# Designing a minibinder against a Rhodococcus DUF3263 protein

The surface this binder covers is mostly helical, with exposed hydrophobic side chains set among tyrosines and charged residues. It belongs to a DUF3263 domain-containing protein from Rhodococcus, and the 68-residue minibinder lays two helices across it.

Target sequence: MAQHNKGPRGHIATRAPLKQHKVYEDRAAELGIPAGDYSVLILAITHGLDIPDYISDKLHPDQLRLLEVEAAGSLRRIEQLAVGA

Starting binder: MSLEEMLKLHKKNRKATLDFLKNMLDEAKAEGEEGKEMAKQVESWIKSFEEKADLIQKKIEELIKAES

The predicted pose of the binder on its target:
Amino acid sequence: MAQHNKGPRGHIATRAPLKQHKVYEDRAAELGIPAGDYSVLILAITHGLDIPDYISDKLHPDQLRLLEVEAAGSLRRIEQLAVGA
Amino acid sequence: MSLEEMLKLHKKNRKATLDFLKNMLDEAKAEGEEGKEMAKQVESWIKSFEEKADLIQKKIEELIKAES
């Protein structure tokens, strides 16, 4: 049975998820996606993984194309984007 | 988008990714011994990402120069 948390604030003021959460919210808002999707997106890019469809469907097409190239690390795909421009 | 817009967006994307990873690194280090292996992993991720991002940025810059 969960209780209301009225004890000491614990880690609220110093290393709180609140500080990390605000950074993610600001970055996510710039991309037009929820903060939870932002974390998944960043880790996918970092590890060179495919961006999940439920995230890629929410992104602007130009941003999506660049992010996909960045995740794959494909210098040849960058040339293809330039031709499309 | 233009190549100049692509470069600007790429720089924004790489800064966002590095900020995220550096925050993860700081959190892992703050856990001391318990976070040691995670910190080592995140440092490796940062290094690999920076190498890839540098190649991508250089390529975009080369395409801009070739277009001008």

All structures and binding outcomes here are computational estimates, and none has been measured. Each variant is made from the baseline, the best design so far, and compared with it. Changes are always in the binder.

## 1. Trp45Phe

Problem: Trp45, in the binder's second helix, rests against target His47. How does a smaller aromatic ring fare?

Solution: It ranks far worse, with no reliable bound pose. Tryptophan's broad indole ring may provide a fit that phenylalanine cannot.

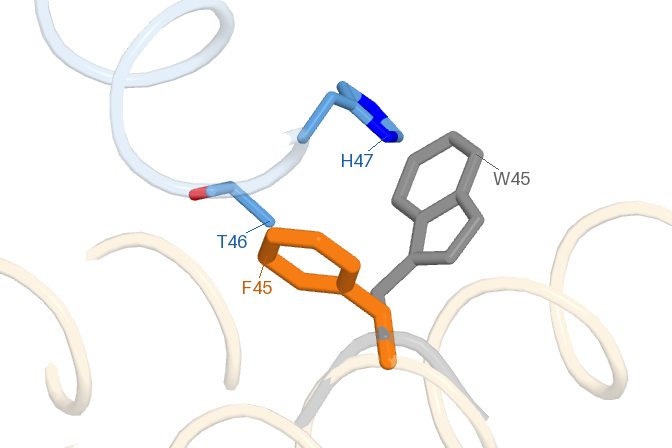
Trp45Phe overlaid on the baseline pose near target Thr46 and His47, with the old side chain gray, the new one orange and target residues blue. In every panel, a dashed line is a polar contact in that particular model; the description keeps to bonds found in a majority of the models.

## 2. Glu27Trp/Ile56Lys

Problem: Glu27, in the first helix, has no steady target contact, while Ile56, in the second, meets target Glu70 and Ile78. What does replacing both do?

Solution: The pair is predicted to weaken binding greatly, and the pose becomes uncertain. Burying lysine's charge beside target Ile78 is a plausible cause, though neither change is isolated.

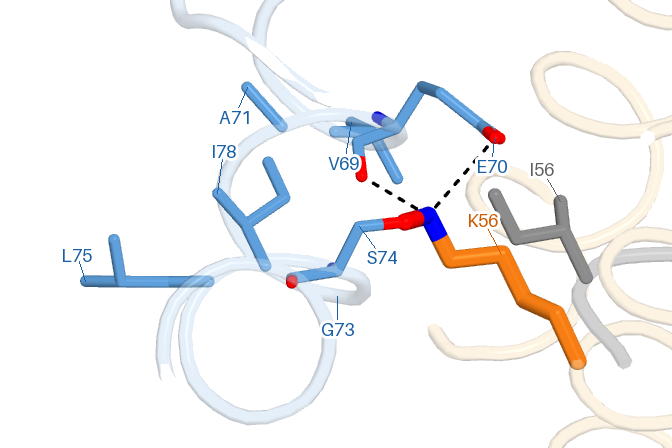
Ile56Lys among target residues including Glu70, Leu75 and Ile78.

## 3. Glu27Lys/Trp45Asn

Problem: Glu27, lacking a steady partner, reverses charge, and Trp45, against target His47, becomes small and polar. What follows?

Solution: The variant ranks far worse and cannot be placed reliably. Losing the indole is the likelier cause, given variant 1.

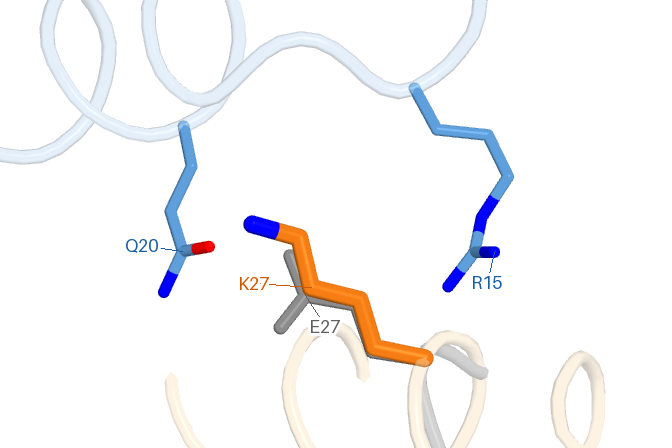
Glu27Lys overlaid on the baseline pose, with target Arg15 and Gln20.

## 4. Ala16Gly/Phe49Gln

Problem: Ala16, in the first helix, grazes target Arg27 and Tyr38, and Phe49, in the second, grazes target Ile45. How do glycine and glutamine compare?

Solution: They rank far better, and both enter the baseline. Gly16's backbone hydrogen-bonds to target Tyr38, and Gln49 brushes target Ile45 and Thr46. Binder Asn23 gains packing and a hydrogen bond with target Tyr24, while binder Ile60 leaves target Ile78. The first helix may settle more favorably, but this pair alone cannot show which change is responsible.

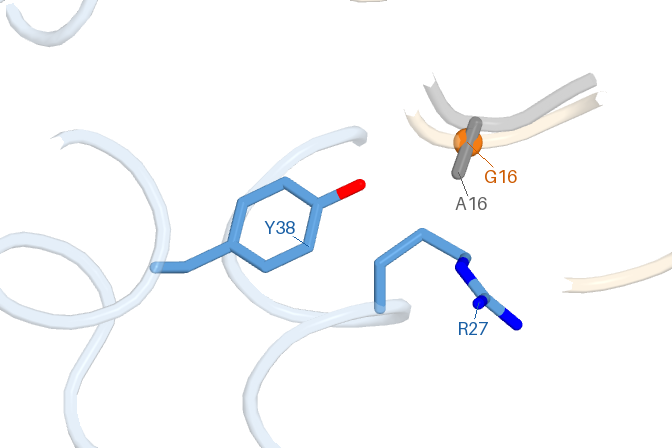
Ala16Gly beside target Arg27 and Tyr38.

## 5. Trp45Tyr

Problem: Trp45 now lies against target Ile12, Thr46 and His47. Can tyrosine take its place?

Solution: Tyrosine ranks far worse, leaving no dependable pose. As with phenylalanine, this suggests that the indole's size and shape matter beyond being aromatic.

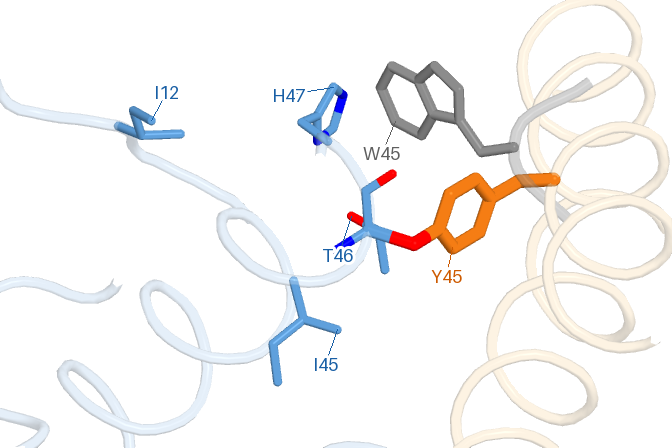
Trp45Tyr with target Ile12, Ile45, Thr46 and His47.

## 6. Leu9Asp

Problem: Leu9, in the first helix, contacts target Gln63. What does a short acidic side chain do here?

Solution: It is predicted to weaken binding sharply, and no trustworthy pose emerges. Aspartate probably sacrifices nonpolar packing, and it also favors helices less than leucine does.

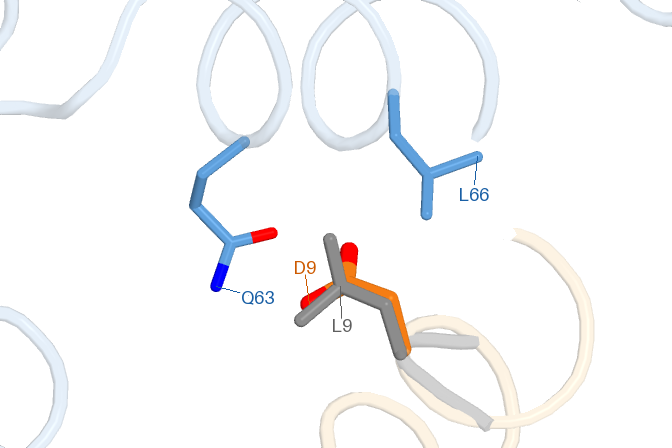
Leu9Asp overlaid on the baseline pose, with target Gln63 and Leu66.

## 7. Thr17Ile

Problem: Thr17, in the first helix, sits against target Ile42. How does isoleucine fare?

Solution: It ranks better and is carried forward. Ile17 touches both Ile42 and Ile45 of the target. It keeps threonine's branching but swaps the hydroxyl for hydrocarbon, which likely suits this hydrophobic patch.

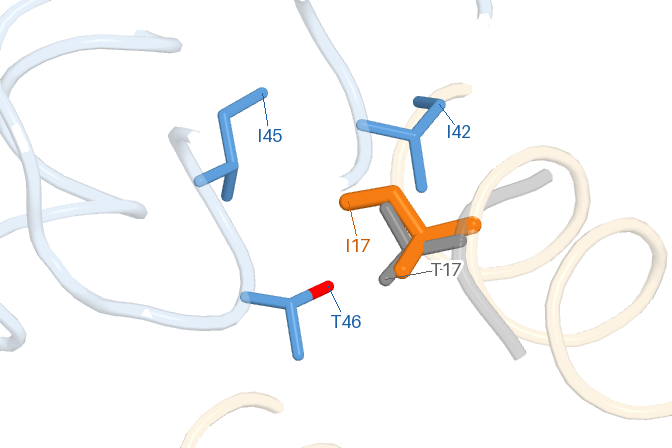
Thr17Ile with target Ile42, Ile45 and Thr46.

## 8. Ile17Leu/Asp19Glu

Problem: Ile17 touches target Ile42 and Ile45, and nearby binder Asp19 forms a salt bridge with target Arg27. What do two conservative changes do?

Solution: Together they rank far worse. Leu17 keeps only target Ile42, and Glu19 loses the salt bridge, merely brushing target Val23. Binder Lys52 also loses its hydrogen bond to target Ile45's backbone. Exact geometry seems to matter at one or both changed positions.

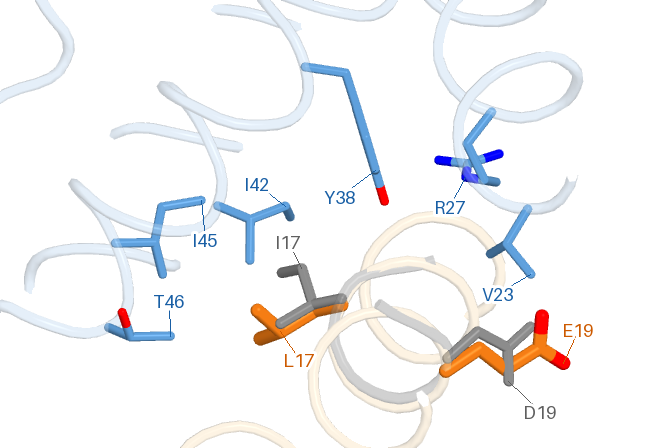
Ile17Leu/Asp19Glu with target residues including Val23, Arg27, Ile42 and Ile45.

## 9. Ala30Glu

Problem: Ala30, in the first helix, makes no lasting target contact. Does adding a charge matter?

Solution: The ranking is essentially unchanged, so the baseline keeps alanine. Glu30 finds no steady partner either, presumably facing solvent.

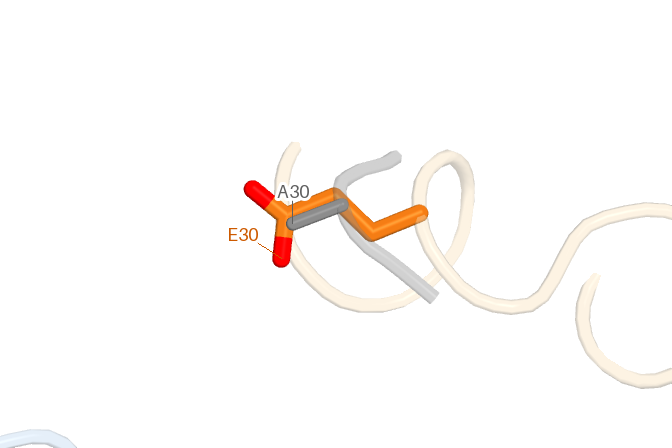
Ala30Glu, with no target residue close enough to draw.

## 10. Leu9Lys/Lys15Gln

Problem: Leu9 contacts target Gln63 and Leu66, while binder Lys15, on the same helix, presses against the like-charged target Arg27. What does moving the positive charge do?

Solution: The variant is predicted to weaken binding greatly. Lys9 only skims target Leu66, and Gln15 has no steady contact. Lost packing at either position may outweigh any relief from repulsion.

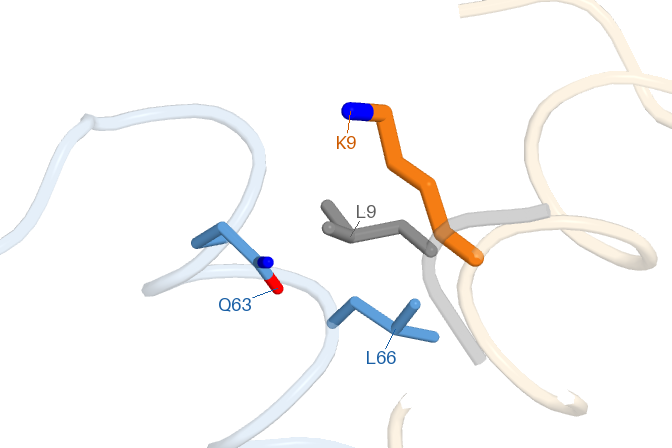
Leu9Lys beside target Gln63 and Leu66.

## 11. Gly16Lys/Phe20Val

Problem: Gly16's backbone bonds to target Tyr38, and binder Phe20, a turn along, nestles among target Tyr24, Ser39, Ile42 and Leu43. What if the first grows and the second shrinks?

Solution: The design ranks far worse, with its placement unresolved. Valine may underfill the ring's site, or lysine may repel target Arg27.

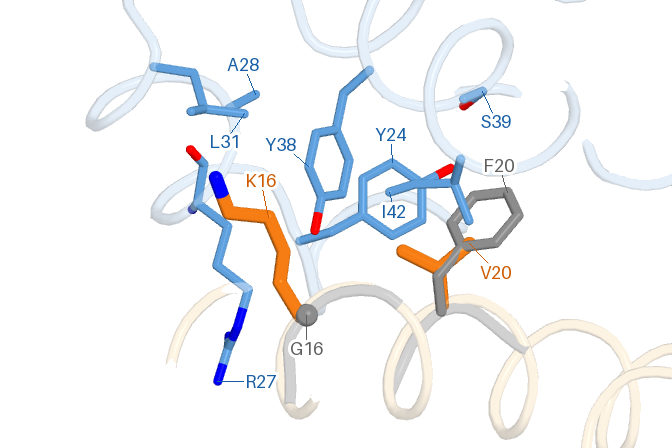
Gly16Lys/Phe20Val overlaid on the baseline pose, with target residues including Tyr24, Arg27, Tyr38 and Ile42.

## 12. Lys52Arg

Problem: Lys52, in the second helix, hydrogen-bonds to the target backbone at Ile45, Glu70 and Ala71 and touches Gly73. Is arginine equivalent?

Solution: Arginine ranks worse. It trades the bond to target Ala71 for one to Thr46 and keeps the rest, while binder Phe20 gains contact with target Tyr38. Lysine's compact ammonium group may fit these backbone carbonyls better than a flat guanidinium.

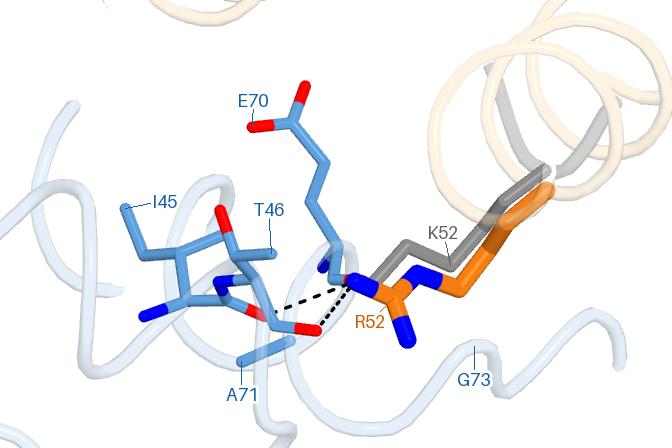
Lys52Arg with target Ile45, Thr46, Glu70, Ala71 and Gly73.

## 13. Gln49Phe

Problem: Gln49 lightly touches target Ile45 and Thr46. What does restoring phenylalanine do?

Solution: It ranks about the same, and Gln49 stays. Phe49 grazes target Ile45, and binder Trp45 gains a hydrogen bond to target His47. This suggests that Ala16Gly supplies most of the gain in variant 4.

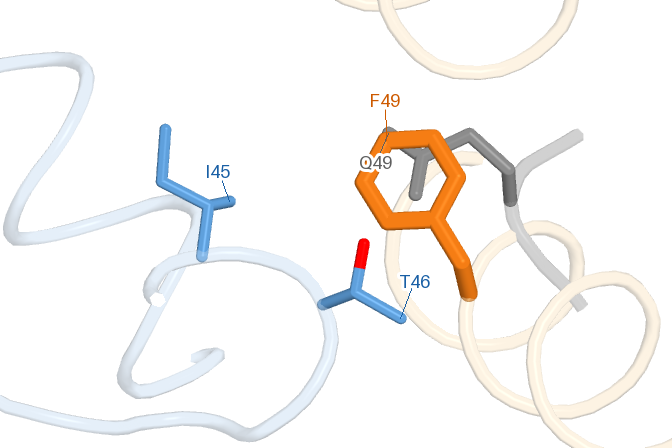
Gln49Phe beside target Ile45 and Thr46.

## 14. Met1Arg

Problem: Met1, in the binder's N-terminal loop, leans on target Asp62. How does a positive charge fare there?

Solution: It ranks far worse. Arg1 forms a salt bridge with target Asp62, but binder Met6 loses contact with target Leu66. A salt bridge competing with water may not repay the lost hydrophobic packing.

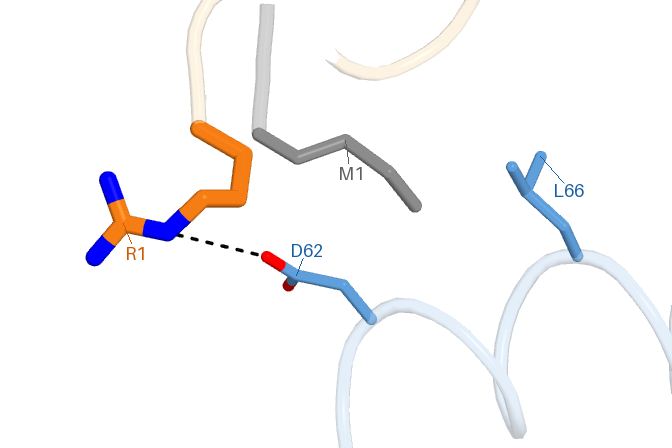
Met1Arg with target Asp62 and Leu66.

## 15. Lys52Val

Problem: Lys52 reaches the target backbone at Ile45, Glu70 and Ala71. What happens with a short nonpolar side chain?

Solution: Predicted binding weakens greatly. Val52 only brushes target Glu70 and Gly73. Binder Ile17 loses target Ile45, and binder Gln49 replaces Trp45 against target Thr46. Lysine's hydrogen bonds probably help hold the neighboring packing together.

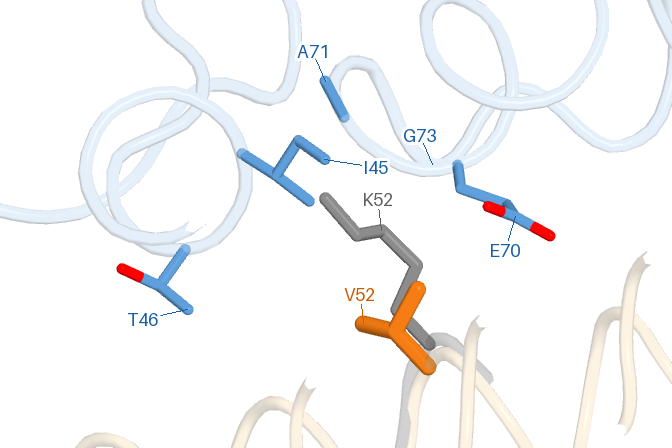
Lys52Val with target Ile45, Thr46, Glu70, Ala71 and Gly73.

## 16. Ile17Trp/Lys59Phe

Problem: Ile17 contacts target Ile42 and Ile45. Lys59, in the binder's second helix, lies along target Ile78 and forms a salt bridge with Glu79. How do two aromatics compare?

Solution: They rank far worse. Trp17 adds target Thr46 and Glu70, while Phe59 adds target Leu75 but loses the salt bridge. Crowding or the missing charge pair could outweigh the extra contacts.

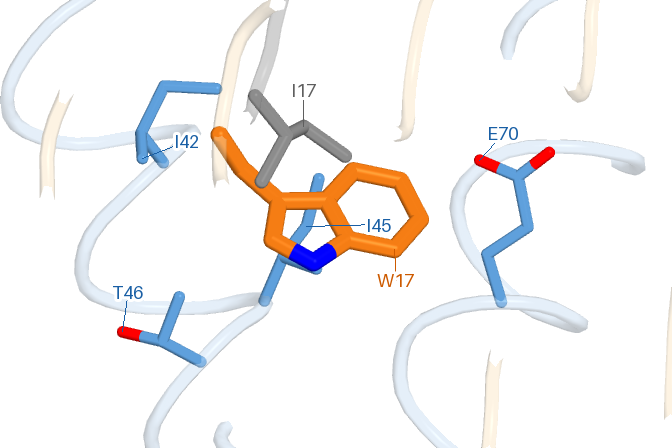
Ile17Trp with target Ile42, Ile45, Thr46 and Glu70.

## 17. Phe20Leu

Problem: Phe20 sits among target Tyr24, Ser39, Ile42 and Leu43. Can leucine serve there?

Solution: The change is predicted to weaken binding markedly. Leu20 retains only target Tyr24 and Ile42, and binder Lys52 loses its bond to target Ile45. The site appears to need the ring's full reach.

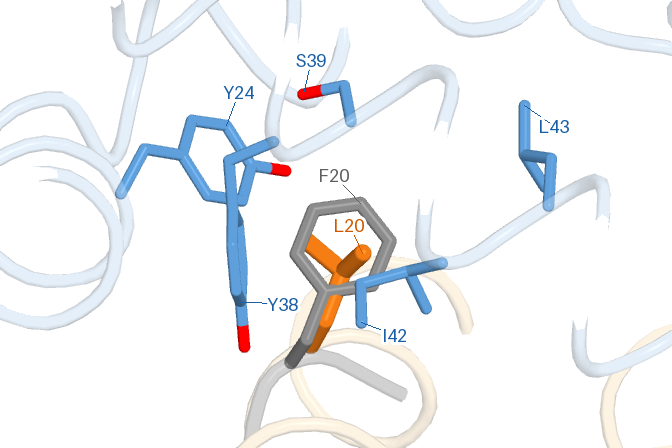
Phe20Leu with target Tyr24, Tyr38, Ser39, Ile42 and Leu43.

## 18. Met6Asn

Problem: Met6, early in the first helix, spans target Leu66 and Leu81. What does asparagine do here?

Solution: It ranks far worse. Asn6 reaches only target Leu81, and binder Asn13 loses target Leu67, although the second helix gains some packing. A short polar group probably suits these leucines poorly.

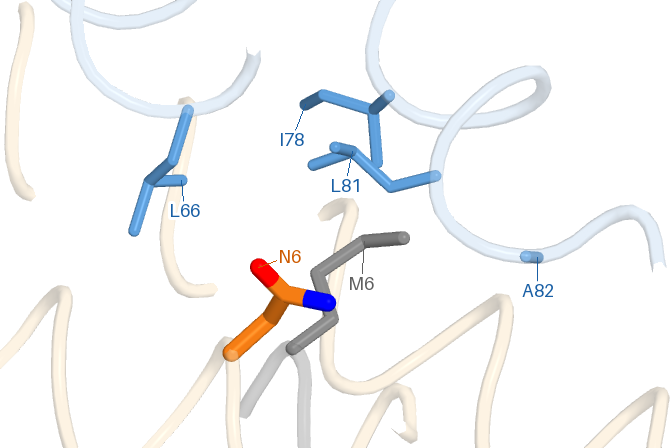
Met6Asn with target Leu66, Ile78, Leu81 and Ala82.

## 19. Gly16Asn

Problem: Gly16 hydrogen-bonds through its backbone to target Tyr38. What does adding an amide side chain do?

Solution: It is predicted to strengthen binding and joins the baseline. Asn16 rests against target Arg27 in place of that bond, and binder Phe20 gains contact with target Tyr38. The added packing may more than repay the lost bond.

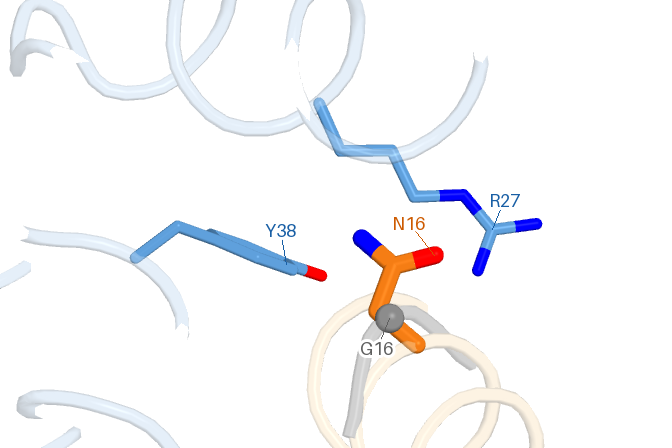
Gly16Asn beside target Arg27 and Tyr38.

## The final design

Variant 19 is the best overall. It carries Ala16Asn/Thr17Ile/Phe49Gln, ranks far better than the start and has a confidently predicted interface.

Final binder: MSLEEMLKLHKKNRKNILDFLKNMLDEAKAEGEEGKEMAKQVESWIKSQEEKADLIQKKIEELIKAES

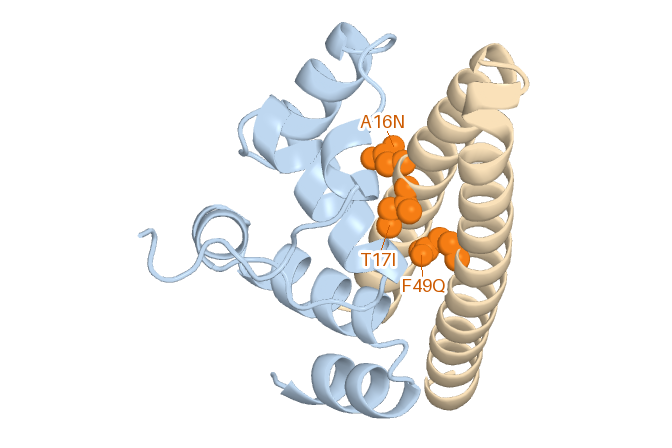
The final complex, with the target pale blue, the binder pale orange and side chains that differ from the start as orange spheres.

## What this target wants

The predictions favor closely fitted hydrophobic side chains along the target helix from Tyr38 to His47: isoleucine at binder position 17, phenylalanine at 20 and tryptophan at 45. They also favor Lys52 for bonding to the target backbone, and nonpolar Met1, Met6 and Leu9 around target Asp62, Gln63 and Leu66.

At binder position 16, asparagine against target Arg27 ranks best of the residues tried. Binder Asp19 and Lys59 seem worth keeping for their salt bridges to target Arg27 and Glu79, though neither is changed alone. Binder positions 30 and 49 tolerate the alternatives tried.

The predictions disfavor shrinking the aromatics at 20 and 45, putting charged or short polar groups on hydrophobic contacts, and assuming that similar residues, such as lysine and arginine, are interchangeable.